# Designing a minibinder for peptidoglycan-associated lipoprotein

The target is bacterial peptidoglycan-associated lipoprotein.

Target sequence: MNFKLLGALGLAVVLAACSDKANTGASTGAGASAQETGAAPGSEADLVANVGDRVFFELNQNNLSSDAQATLDKQAAWLARYPQVSIQIAGNCDDRGTEEYNIALGQRRANAARDYLVAKGVSPSRISTISYGKDRPTADGDDEQSWAQNRNAITSVK

Starting binder sequence: GKFKLKNLSEEQFEKVLKFLEKNFGDGADQILYYAENSGSSPAALAKLASMIEDFFEDVREMGLKSSYRLIEEFFEENPELLESN

A model of the two together, with the target as the first chain:
Amino acid sequence: MNFKLLGALGLAVVLAACSDKANTGASTGAGASAQETGAAPGSEADLVANVGDRVFFELNQNNLSSDAQATLDKQAAWLARYPQVSIQIAGNCDDRGTEEYNIALGQRRANAARDYLVAKGVSPSRISTISYGKDRPTADGDDEQSWAQNRNAITSVK
Amino acid sequence: GKFKLKNLSEEQFEKVLKFLEKNFGDGADQILYYAENSGSSPAALAKLASMIEDFFEDVREMGLKSSYRLIEEFFEENPELLESN
Repeated sequence: MNFKLLGALGLAVVLAACSDKANTGASTGAGASAQETGAAPGSEADLVANVGDRVFFELNQNNLSSDAQATLDKQAAWLARYPQVSIQIAGNCDDRGTEEYNIALGQRRANAARDYLVAKGVSPSRISTISYGKDRPTADGDDEQSWAQNRNAITSVK
Repeated sequence: GKFKLKNLSEEQFEKVLKFLEKNFGDGADQILYYAENSGSSPAALAKLASMIEDFFEDVREMGLKSSYRLIEEFFEENPELLESN
């Protein structure tokens, strides 16, 4: 094994490379490119990565918690920044119960999120709603942690 | 509403709660959570019964005919759980 080569590289390259070349990387915006991660402004990827696309519901409720309201506030601000964007809000349920009941519950959840955004100034014409009931699970488990992840309203870009 | 519960034992409540979890899961979670955490005092059981009755009324008011039919069938099979009327 060739330890002489490894030792020489560790000392000389580290000191000289850091001193001489840092300016070029910083001026070309390499850090900015890595931080953007390819999400186009106003895209669905931007919404998911930088805003939050989903809110969760507690126990048989379509009422919005303070955490859900904070996420929807960020969505409203994002929609104001990108006025050409229209969204769909999909209401979802965990996999217990009947399809008929869960479709109705999912619609109540989607409507609650829509009404909140409208109250924050988002035009109703930019928002459509749908319910998937229990047909689009986020998590597959048979436990409360999985079910809580499935009780949601998810915003997507149309 | 139509389904007024009599004073149920804990065992009888358990039967109703299993029916709710099986058929209404997500929609019944508040009731199931309360039942697991409230104890069994007369006041706690009275509130549990009220929550269950309110849930059945909500299903009726939503116009969910097949879901409401499941409730009707449950009490046809378990008429002893209802007050006489």

The structures and binding effects described here, however plausible, are computed predictions and have not been measured.

## Around the target's Tyr101 and Arg109

What happens if the binder takes Phe24→Met, in the loop before helix 2, and Leu70→Glu, in helix 4? The pair is predicted to impair binding, so the starting sequence remains the working design. Phe24 rests against the target's Tyr101, while Leu70 only grazes its Thr98. The variant cannot be placed reliably on the target. Flexible methionine may be a poor substitute for a ring, but either mutation could be responsible.

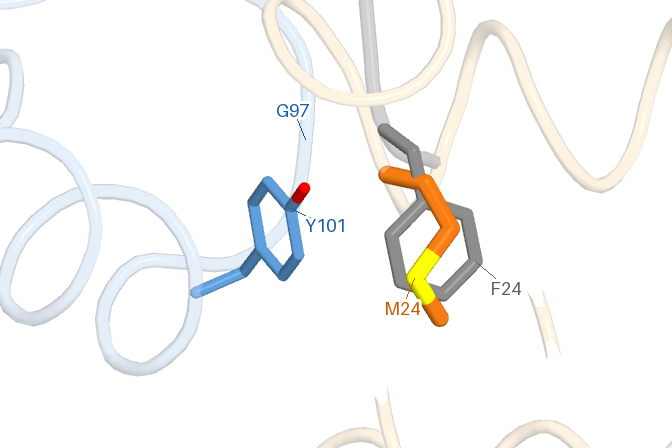
Phe24→Met is shown near the target's Gly97 and Tyr101, with the old side chain gray, the new one orange and target residues blue. Here and below, any dashes link polar atoms that lie close in one sampled model; the text counts only contacts that most of the models share.

How does the binder fare with Asp26→Lys in helix 2 and Asp58→Glu in helix 3? The result is a predicted loss. These aspartates form salt bridges with the target's Arg109 and Arg108, respectively. The new contacts are uncertain, but since glutamate keeps the negative charge and lysine reverses it, position 26 is the likelier cause.

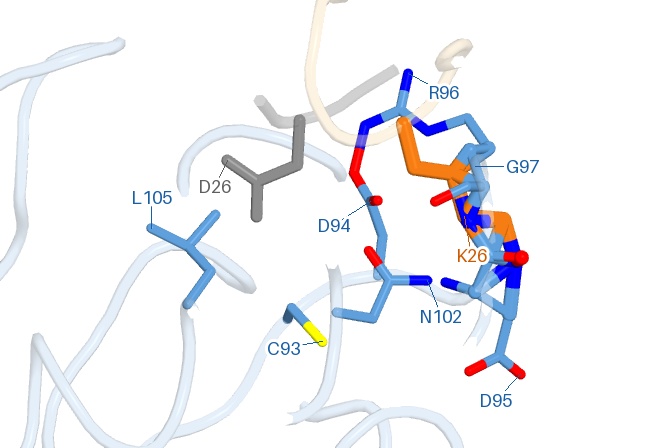
Asp26→Lys is shown with the target's Cys93, Asp94, Arg96 and Leu105.

What about two amides, Asp29→Gln in helix 2 and Leu64→Asn in the loop after helix 3? Together they are expected to hurt. Asp29 pairs with the target's Arg96 and Arg151, and Leu64 lies against its Glu100, Tyr101 and Ala104. The variant gives up both a charge and a nonpolar side chain, and it has no dependable bound structure to suggest which matters more.

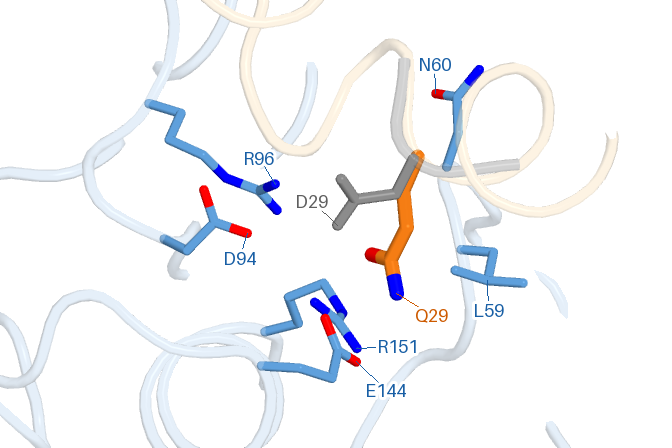
Asp29→Gln is overlaid on the earlier design's pose, near the target's Leu59, Arg96 and Arg151.

What follows from changing neighbours at the entrance to helix 2, Phe24→Leu and Gly25→Gln? Binding is predicted to suffer, and the variant's placement is unclear. Leucine keeps a nonpolar character but lacks the flat ring that meets the target's Tyr101. Gly25 skims the target's Asp94, Arg96 and Gly97, where a glutamine may not find room.

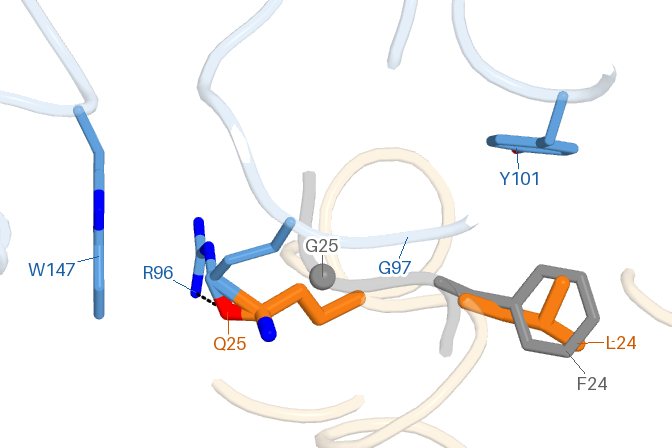
Gly25→Gln and Phe24→Leu appear with the target's Arg96, Gly97 and Tyr101.

How do branched nonpolar residues do, with Asp26→Leu and, in helix 3, Met62→Ile? They bring a predicted loss. Asp26 nestles among the target's Cys93, Asp94, Leu105 and Arg151, and leucine can reproduce neither its hydrogen bond to the Asp94 backbone nor its salt bridge. Met62 spans the target's Tyr101, Ala104 and Arg108, which shorter isoleucine may struggle to do. Without a trustworthy model of the new complex, both explanations are inferences.

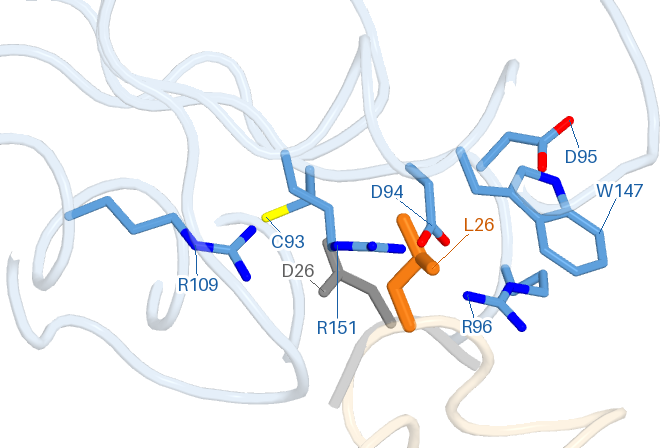
Asp26→Leu is laid onto the earlier design's pose beside the target's Asp94, Arg109 and Arg151.

What if two side chains grow, through Asp26→Glu and Leu64→Phe? This is expected to hurt, and the working design is still the starting one. The variant's contacts are unresolved. Charge at 26 and nonpolar character at 64 both survive, which suggests that fit matters too: glutamate may overshoot the target's Asp94 backbone, or phenylalanine may crowd its Tyr101 and Ala104.

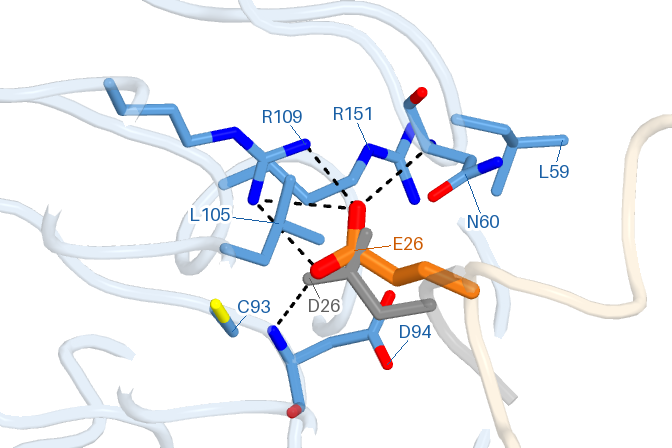
Asp26→Glu is drawn among the target's Cys93, Asp94, Leu105, Arg109 and Arg151.

## Helix 2 and the target's loops

What does shortening a helix 2 side chain by one carbon, Gln30→Asn, do? It gives a large predicted gain, and this variant becomes the working design. Gln30 leans on the target's Leu59, whereas Asn30 only brushes Leu59 and Gln61. Elsewhere, the backbone of binder Gly27 gains a hydrogen bond to the target's Gln61, and binder Asp29 is no longer close to the target's like-charged Asp94, although binder Ser66 loses a hydrogen bond to the target's Glu100. The shorter amide may let helix 2 settle more favorably.

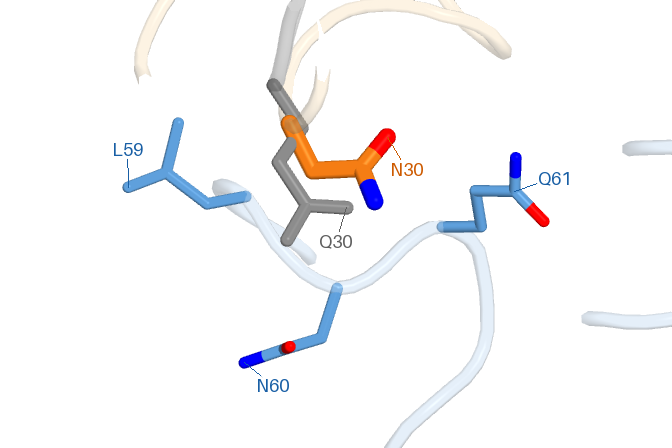
Gln30→Asn is shown beside the target's Leu59, Asn60 and Gln61.

How does this design respond to two tyrosines, Phe24→Tyr and Asp26→Tyr? They are predicted to impair binding severely, and no convincing complex emerges. Position 24 merely adds a hydroxyl to the ring that meets the target's Tyr101. Position 26 trades the small acid paired with the target's Arg109 for a bulky neutral ring, plausibly the more disruptive change.

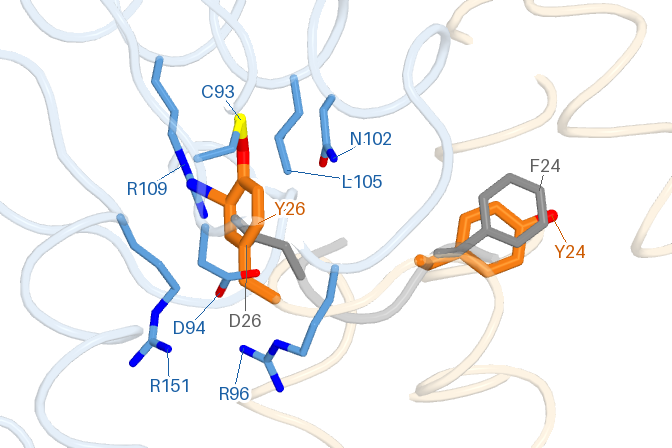
Asp26→Tyr and Phe24→Tyr appear with the target's Asp94, Asn102, Leu105 and Arg109.

What comes of Met51→Gln in helix 3 together with Tyr68→Trp in helix 4? The pair is expected to help, and both mutations join the working design. Neither position keeps a lasting contact with the target before or after, so the contacts do not explain the gain.

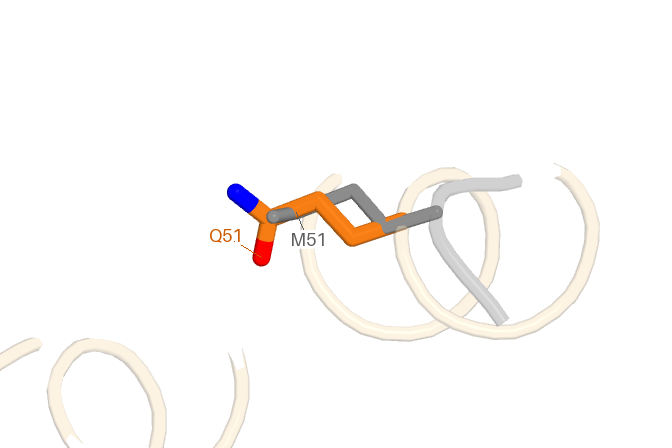
Met51→Gln is shown with no target residue near enough to draw.

What about Asp29→Ala and Tyr33→His, both in helix 2? They are predicted to improve binding and are carried forward. Alanine gives up the salt bridges to the target's Arg96 and Arg151 and has only glancing contact with its Leu59 and Arg96, but it also removes a negative charge near the target's Glu144. His33 lies against Leu59 as the tyrosine did. Relief of repulsion may offset the lost bridges, though neither mutation can be credited alone. In hindsight, the earlier loss with Asp29→Gln may owe more to Leu64→Asn than to the missing charge.

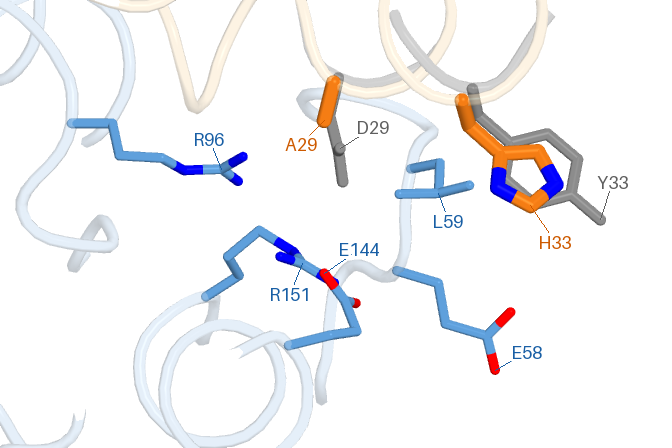
Asp29→Ala and Tyr33→His are drawn with the target's Leu59, Arg96, Glu144 and Arg151.

## Between the target's Leu59 and Tyr101

What is the effect of Gly27→Ser in helix 2 with Met62→Pro in helix 3? It is a large predicted loss, with no clear binding arrangement. A serine side chain could disturb the approach that lets the Gly27 backbone bond to the target's Gln61. Proline lacks methionine's reach across the target's Tyr101, Ala104 and Arg108, and it also tends to break helices.

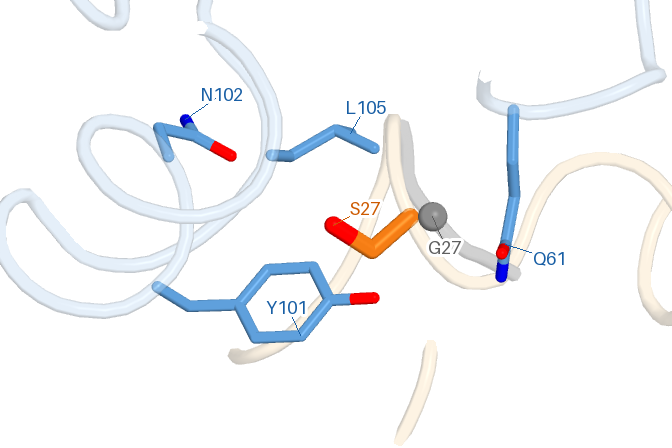
Gly27→Ser is superimposed on the earlier design's pose, near the target's Gln61, Tyr101 and Leu105.

How does Gly25→Asp fare by itself? It is expected to hurt greatly. Glycine, which has no side chain, sits lightly against the target's Arg96 and Gly97. An acid might seem a natural partner for that arginine, yet the variant finds no reliable position on the target. A need for space, or for glycine's backbone freedom, would fit both this result and the earlier variant containing Gln25.

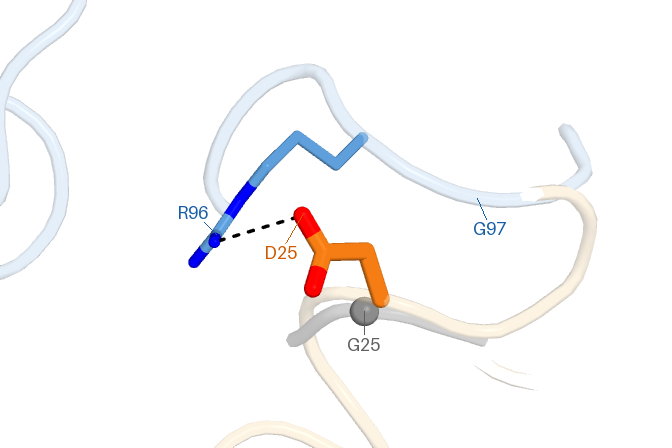
Gly25→Asp appears next to the target's Arg96 and Gly97.

And what of Phe24→Asn alone? The predicted loss is large. A small polar amide offers little to replace the ring's broad contact with the target's Tyr101, though where it would sit is uncertain. Variants carrying methionine, leucine or tyrosine here also lose ground, consistent with a preference for phenylalanine, but only this one isolates the position.

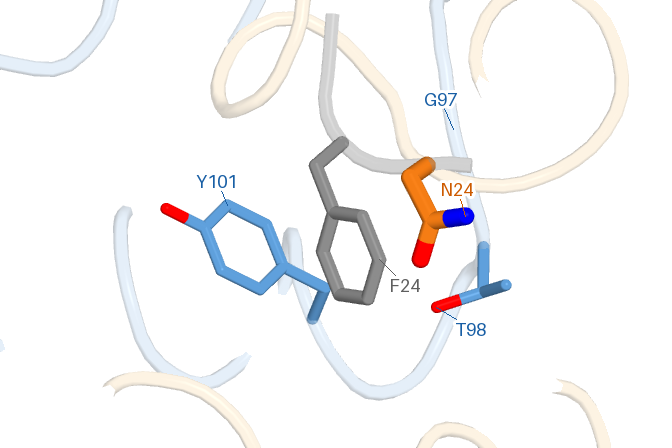
Phe24→Asn is shown with the target's Gly97, Thr98 and Tyr101.

What happens with Asn30→Glu in helix 2 and Phe55→His in helix 3? The combination is predicted to impair binding sharply, and its interface cannot be modelled with confidence. In the working design, Asn30 now rests on the target's Leu59, and Phe55 on its Tyr101. Glutamate restores glutamine's length and adds a charge beside a nonpolar residue, while histidine offers a smaller, more polar ring. Either could be costly.

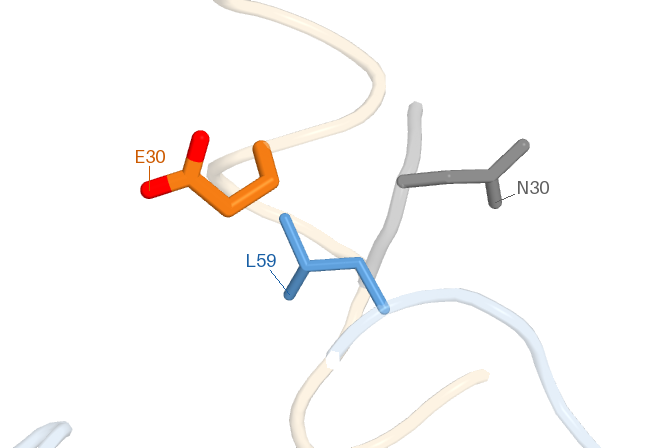
Asn30→Glu is overlaid on the earlier design's pose beside the target's Leu59.

What does Asp26→Lys do without an accompanying mutation? It produces a large predicted loss, leaving the working design unchanged. Aspartate bonds to the target's Asp94 backbone and pairs with its Arg109. Lysine's contacts cannot be established, but it would bring a positive charge toward the target's Arg109 and Arg151, which probably outweighs any attraction to Asp94.

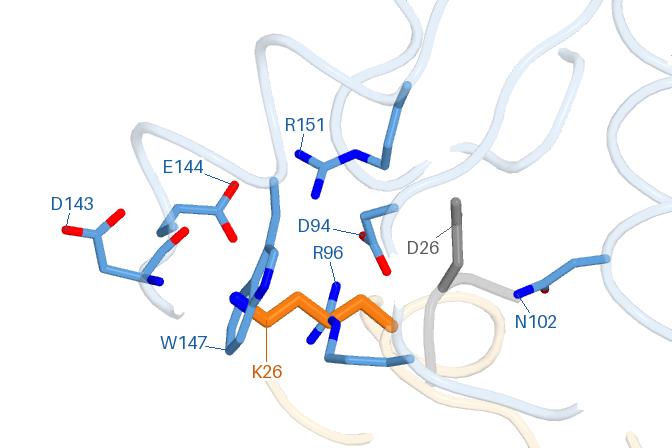
Asp26→Lys is laid onto the earlier design's pose, with the target's Asp94, Arg96, Glu144 and Arg151.

## The whole interface

The best design overall carries Asp29→Ala, Gln30→Asn, Tyr33→His, Met51→Gln and Tyr68→Trp. It shows a large predicted gain over the start, and its interface is modelled with confidence.

Final binder sequence: GKFKLKNLSEEQFEKVLKFLEKNFGDGAANILHYAENSGSSPAALAKLASQIEDFFEDVREMGLKSSWRLIEEFFEENPELLESN

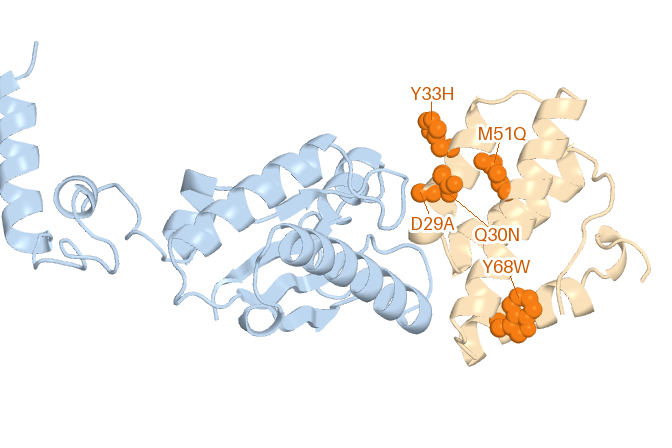
The final complex is shown with the target pale blue, the binder pale orange and the side chains that differ from the start as orange spheres.

The predictions favor a binder that surrounds the target's Tyr101 with nonpolar side chains, here Phe24, Phe55, Met62 and Leu64. The evidence is most direct for Phe24, since the others change only in pairs. Polar contacts border this patch: binder Asp58 pairs with the target's Arg108, binder Ser66 and Ser67 hydrogen-bond to its Glu100, and binder Asn23 meets its Thr98 backbone to backbone.

In helix 2, they favor a short acid at 26 facing the target's Arg109, flanked by glycine at 25 and, less certainly, at 27. Near the target's Leu59, asparagine is preferred to glutamine at 30, and alanine at 29 with histidine at 33 does well despite the salt bridges given up. The changes to avoid, on these predictions, are adding bulk at 25, enlarging Asp26 or removing its negative charge, and putting polar residues or proline into the patch around the target's Tyr101.